Client: A tyrosine stands out on a helix of my target, a Poly A polymerase head domain-containing protein, where nonpolar and charged side chains meet. How does my 73-residue minibinder engage that site?

Target: MKIDLSKLNYSFKKKPVLVGGGAMEYYGLRKSGKDIDFVAHDDDVFELIKLYPHRVKDLFGDLGVCPHIFEIWRTICYFDYSYYKENAIEKDDYYIISLEKLLVMKALAMKKAKYLKDVHLITEHILSNQGLKYEEQRRLNKRILSQIENIVYIEKTD

Starting binder: MTDEENIKAKREEFGGLNAADREIASNIVAYLGANKDLGVSDEEKIEAIAAIMKEAFKKHVKNPILKEYFGVN

Consultant: Every structure and binding outcome here is a computational prediction, and none comes from an experiment. That tyrosine is target Y83, which meets the binder's first helix. The second helix lies against target A107, L108 and M110, and the third against the target loop from C77 to F79. Each variant is made from and compared with the reference, the best binder so far.

Client: What does A25Y do in the first helix?

Consultant: Predicted affinity holds level. Alanine rests against target E100, and tyrosine also reaches target L103 and I126, without evident benefit. The start remains the reference.

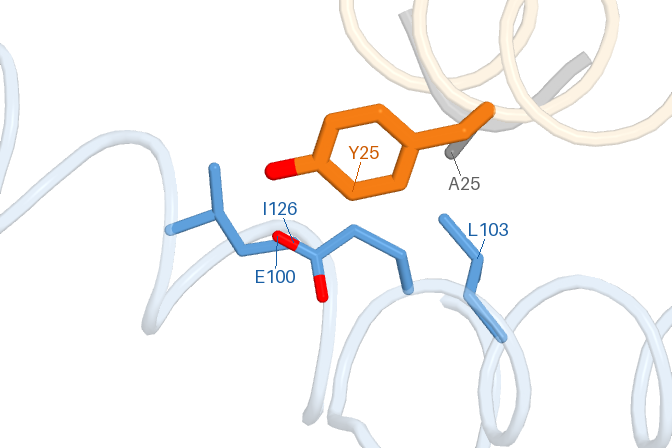
A25Y near target E100, L103 and I126, with the old side chain gray, the new one orange and target residues blue. Each close-up shows one of several predicted models, with close polar atoms joined by dashes; the text goes by what most predictions agree on, which may be fewer bonds.

Client: And D21W, a turn earlier?

Consultant: Binding is about as likely, by the model. Tryptophan keeps contact with target K101 and V104 but trades aspartate's hydrogen bond to target Y83 for packing against target F79. Gains and losses may cancel.

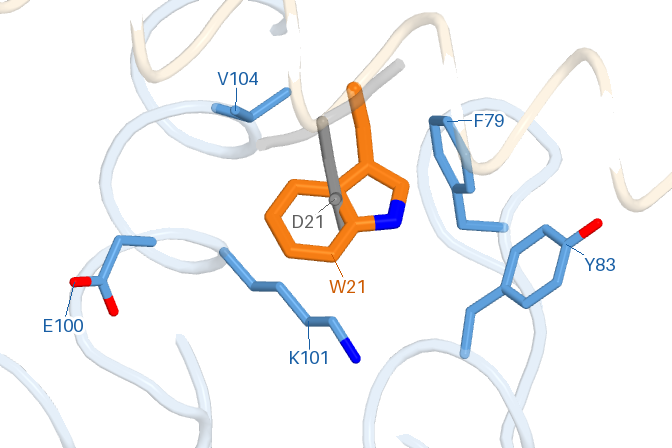
D21W among target F79, Y83, K101 and V104.

Client: What about I28Y with I49T?

Consultant: Predicted affinity falls. These isoleucines, on the first and second helices, cover target L103 and M110 respectively, and the variant cannot be placed reliably. Added bulk or polarity may spoil that packing, but neither replacement can be blamed alone.

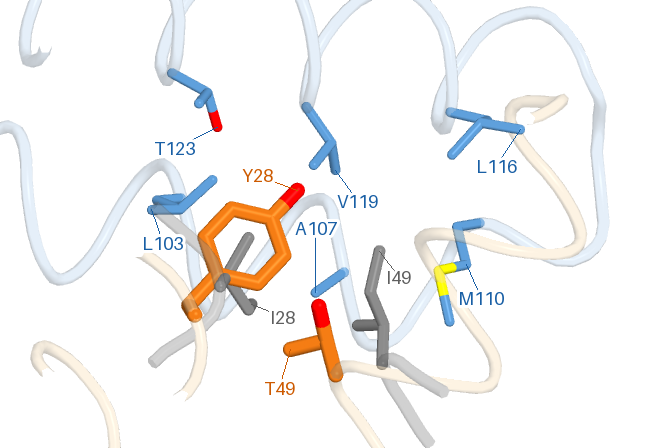
I28Y and I49T overlaid on the reference pose, near target L103 and M110.

Client: How does I46M fare in the second helix?

Consultant: It leaves predicted affinity much the same. Methionine retains target M110 and extends to target K111 and K112, while the binder shifts and its D21 leaves target V104. Isoleucine stays.

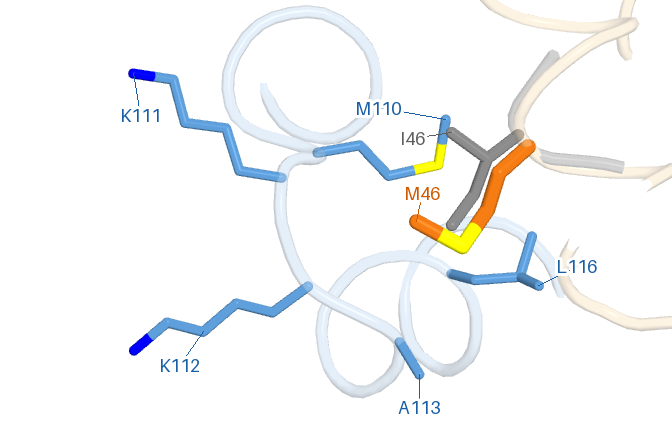
I46M near target M110, K111 and K112, with the old binder overlaid on the new pose.

Client: And V29R in the first helix?

Consultant: This variant is less likely to bind, by the model. Valine nestles against target T123, I126 and L127, whereas arginine yields no dependable arrangement. A long, charged side chain probably suits this largely nonpolar patch poorly.

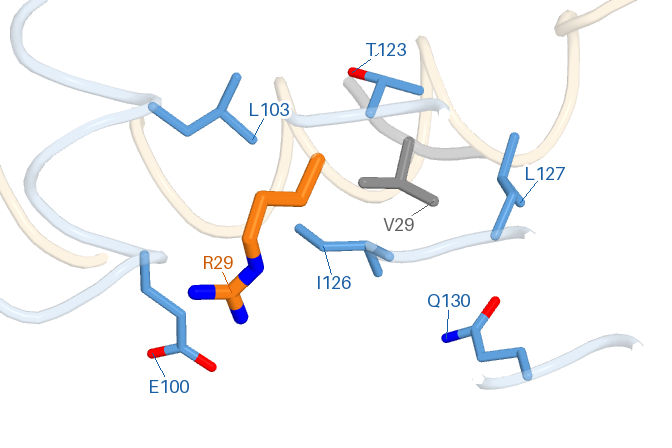
V29R overlaid on the reference pose, near target T123, I126 and L127.

Client: What happens with F70V in the third helix?

Consultant: Predicted affinity hardly moves. Phenylalanine lies against target F79 and L108, while valine only grazes the former. New salt bridges, from binder K10 to target D80 and binder K36 to target E124, may compensate.

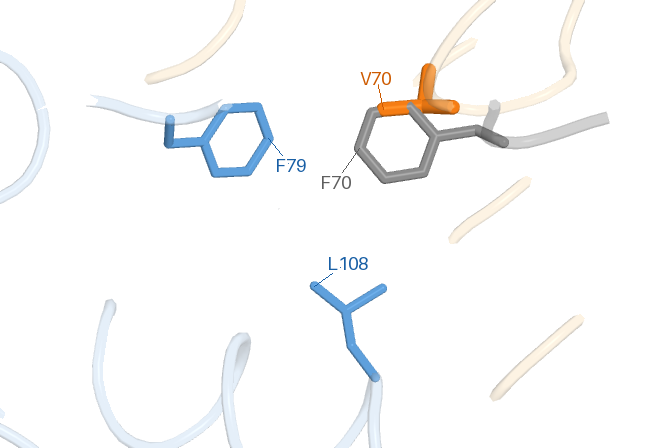
F70V beside target F79 and L108.

Client: And F14Q in the first helix?

Consultant: The model finds binding about equally likely. The ring's packing against target Y83 gives way to a hydrogen bond with the backbone of target S82, apparently an even exchange.

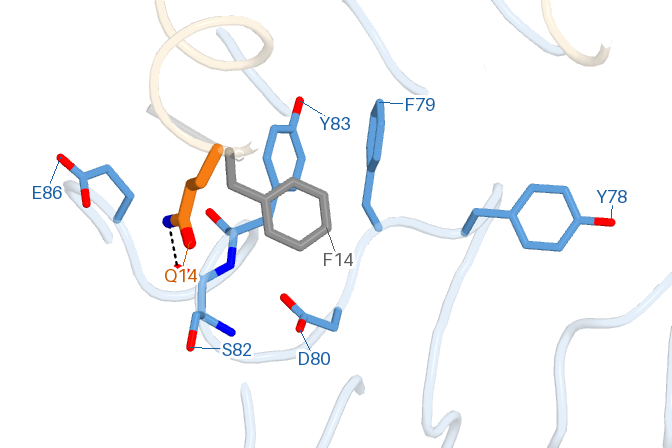
F14Q beside target S82 and Y83.

Client: What does A50E do in the second helix?

Consultant: Predicted affinity rises. Alanine only brushes target M110, whereas the longer, negatively charged glutamate forms a salt bridge with target K111. That seems to outweigh the hydrogen bond lost between binder N18 and target E86. This variant becomes the reference.

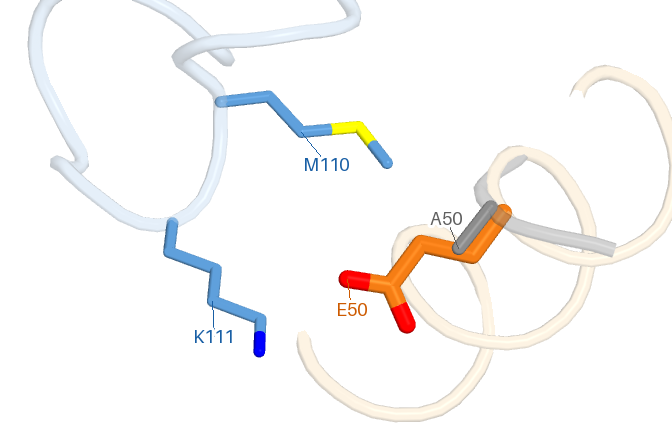
A50E beside target M110 and K111.

Client: How about F14V with I28F, both in the first helix?

Consultant: Predicted affinity falls sharply. The original residues meet target Y83 and L103 respectively, and the variant has no trustworthy placement. Both variants with a ring at binder position 28 lose ground, which suggests crowding, but each carries another replacement too.

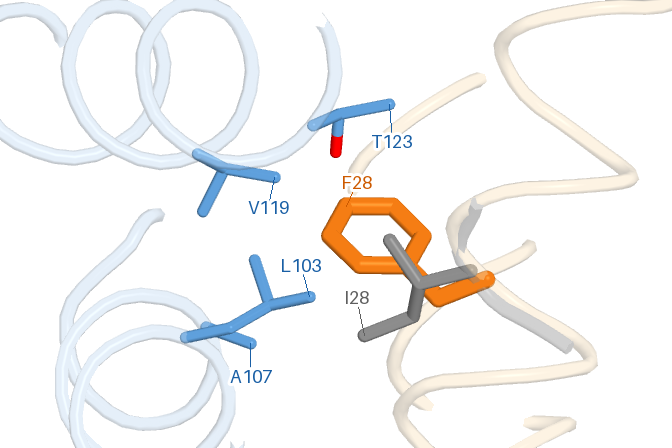
I28F overlaid on the reference pose, near target L103, A107, V119 and T123.

Client: And D3S, near the beginning of the binder?

Consultant: There is no real change in predicted affinity. Neither side chain keeps lasting contact with the target, so the charge probably matters little.

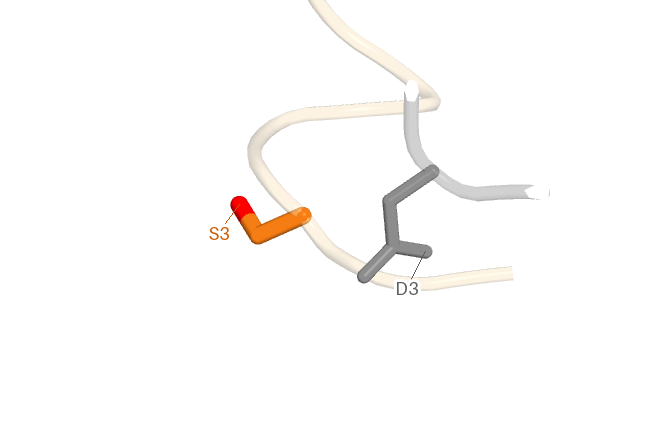
D3S with the old binder overlaid on the new pose and no target residue close enough to draw.

Client: What about M53I in the second helix?

Consultant: Binding becomes less likely, by the model. Both residues touch target A107 and L108, though binder I46 loses target K111 and binder N18 regains target E86. Flexible methionine may fit better than branched isoleucine, but the contacts do not settle it.

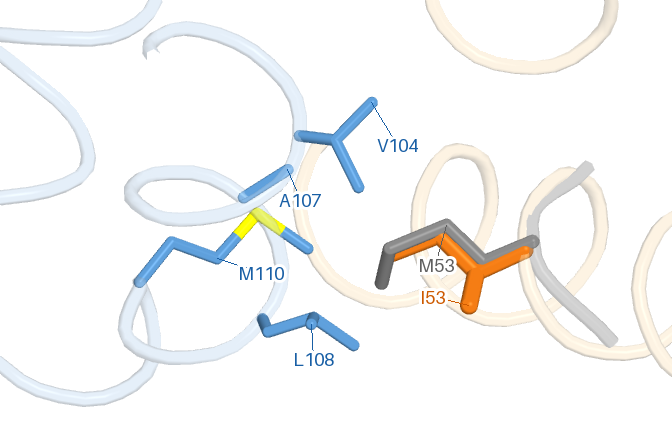
M53I beside target A107 and L108.

Client: And F14L together with D21G?

Consultant: The pair raises predicted affinity. Leucine keeps target Y83 and adds target S82, while glycine gives up the hydrogen bond to target Y83 and most packing. Binder F57 now meets target F79 and L108, although binder E50 loses its salt bridge. Smaller side chains may let the binder settle differently, but neither earns separate credit. Both enter the reference.

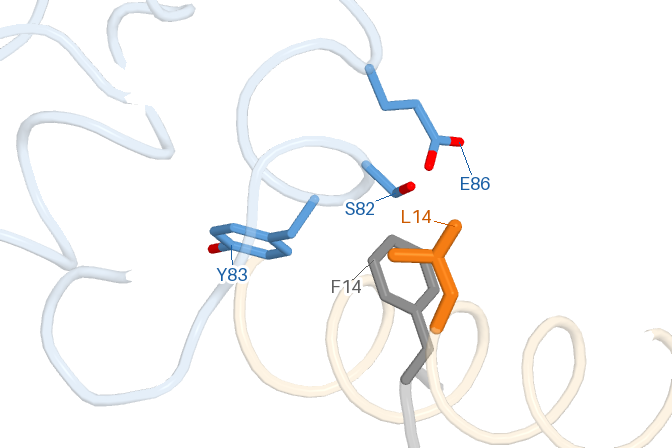
F14L beside target S82, Y83 and E86.

Client: What if L38K, in a binder loop, accompanies M53I?

Consultant: Predicted affinity drops. Binder position 38 has no stable target partner either way, and position 53 keeps target A107 and L108. Elsewhere, contacts with target C77, F79 and K101 disappear. This pair alone cannot apportion the loss.

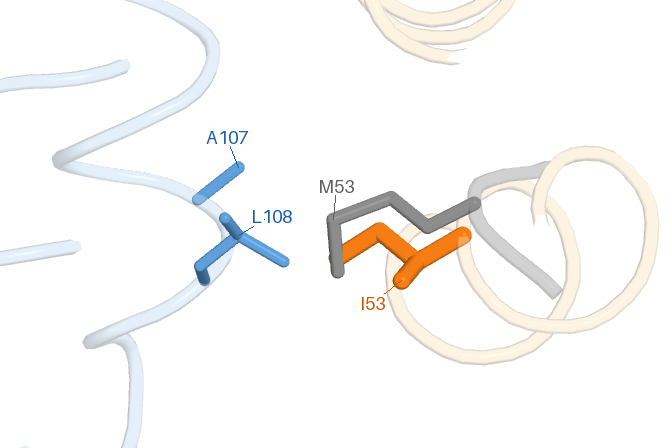
M53I beside target A107 and L108.

Client: And L38K by itself?

Consultant: It also lowers predicted affinity. Neither leucine nor lysine holds the target steadily, yet binder L14 loses target S82 and binder N18 its hydrogen bond to target K101. The effect may be indirect, as local contacts do not explain it.

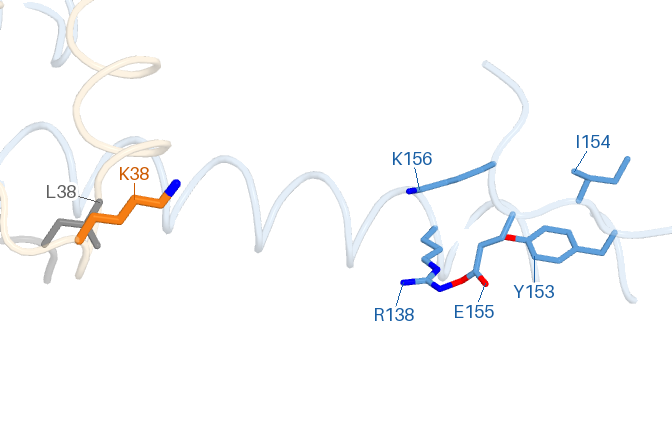
L38K with target R138, Y153, I154, E155 and K156.

Client: How does I46W do?

Consultant: By the model, it is less likely to bind. Tryptophan keeps isoleucine's partners, target M110 and L116, and adds target K111. Since methionine is tolerated here in the starting binder, the rigid double ring may simply be too bulky.

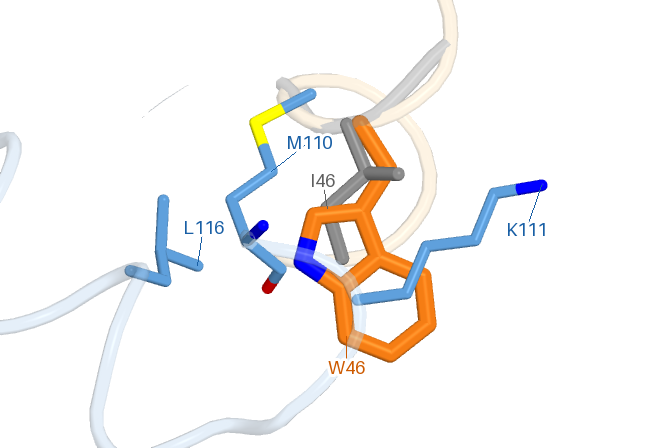
I46W beside target M110, K111 and L116.

Client: What about A25S?

Consultant: Predicted affinity falls, although serine touches target E100 just as alanine does. Perhaps a hydroxyl so close to the backbone is costly to bury, whereas tyrosine offers a nonpolar ring at that depth.

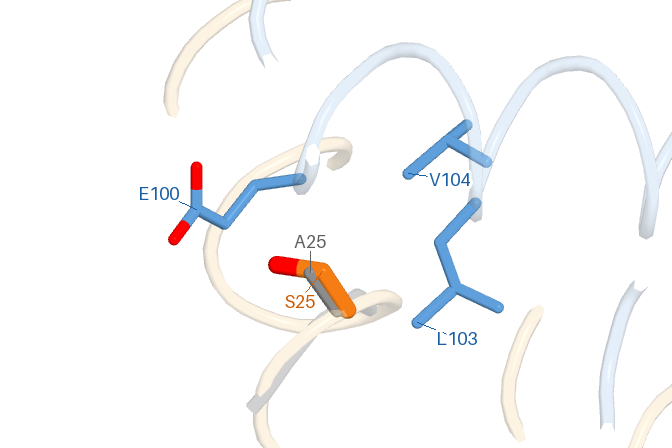
A25S near target E100, L103 and V104.

Client: And F70P?

Consultant: Predicted affinity stays about level. Proline meets target F60 instead of target F79 and L108. Binder E50 regains its salt bridge while binder F57 and L66 lose packing, so the rearrangement may balance out.

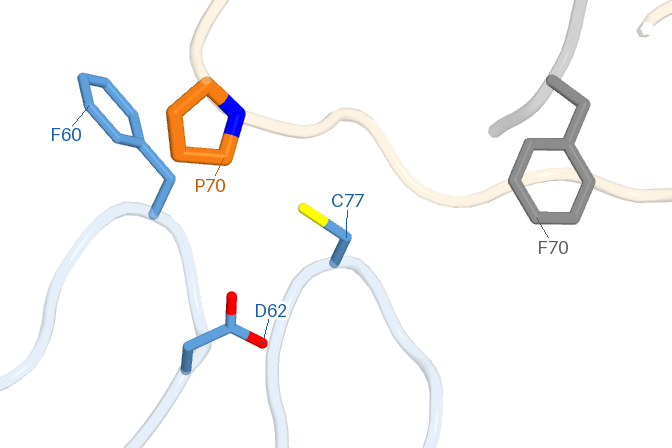
F70P near target F60, D62 and C77, with the old binder overlaid on the new pose.

Client: What do L32Y and Y69W do together, in the first and third helices?

Consultant: They make little difference to predicted affinity, so neither is kept. Tyrosine retains target H120 and T123, adds target V119 and hydrogen-bonds to the histidine, but binder K45 loses its own bond there. Tryptophan keeps target Y78 and releases target C77.

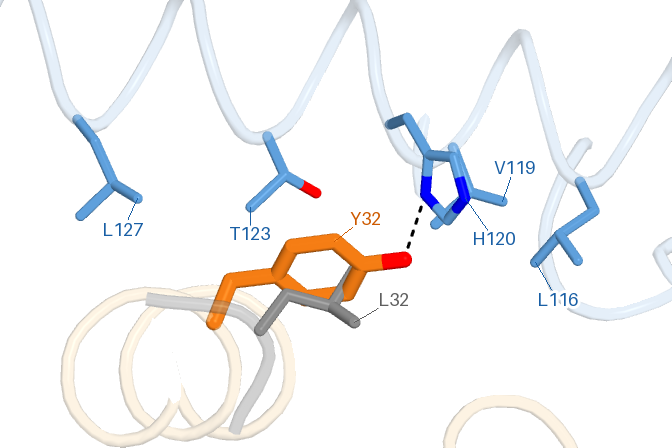
L32Y beside target V119, H120 and T123.

Client: And G21S?

Consultant: Predicted affinity rises, and serine is carried forward. Glycine scarcely reaches target Y83 and V104, while serine rests against that tyrosine and hydrogen-bonds to it. It plausibly restores aspartate's bond with less bulk and no charge.

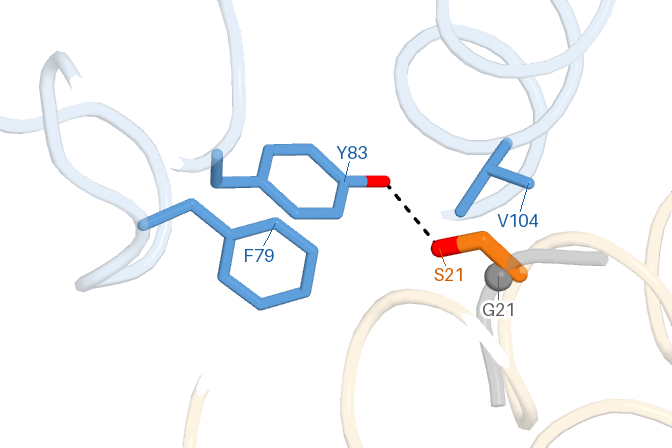
G21S near target F79, Y83 and V104.

Client: Which variant is best overall?

Consultant: The one carrying F14L, D21S and A50E relative to the start. By the model, it is far more likely to bind than the starting binder, and its interface is predicted with confidence.

Final binder: MTDEENIKAKREELGGLNAASREIASNIVAYLGANKDLGVSDEEKIEAIEAIMKEAFKKHVKNPILKEYFGVN

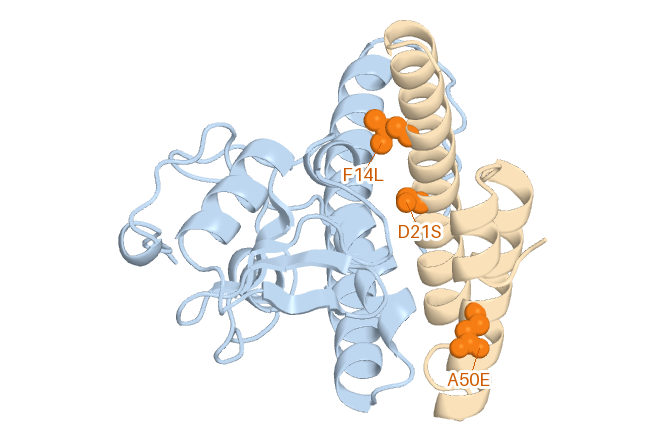
The whole final complex, with the target pale blue, the binder pale orange and the side chains of F14L, D21S and A50E as orange spheres.

Client: So what does this target want from a binder?

Consultant: The predictions favor a nonpolar face with well-placed polar partners. Beside target Y83, they prefer a small hydrogen-bonding serine at binder position 21, accompanied by leucine at 14. They also favor glutamate at binder position 50, facing target K111. Binder N18 supplies hydrogen bonds to target E86 and K101, and binder K45 to target H120.

The modelled packing rests on binder L17, I24, A25, I28, V29 and L32 in the first helix and I46, I49, M53 and F57 in the second. The third helix covers target Y78 and F79, with latitude at binder position 70.

In the binder, the predictions argue against arginine at 29, serine at 25, tryptophan at 46, isoleucine at 53 and lysine at 38. Rings at 28 are suspect too, though that evidence comes only from paired replacements.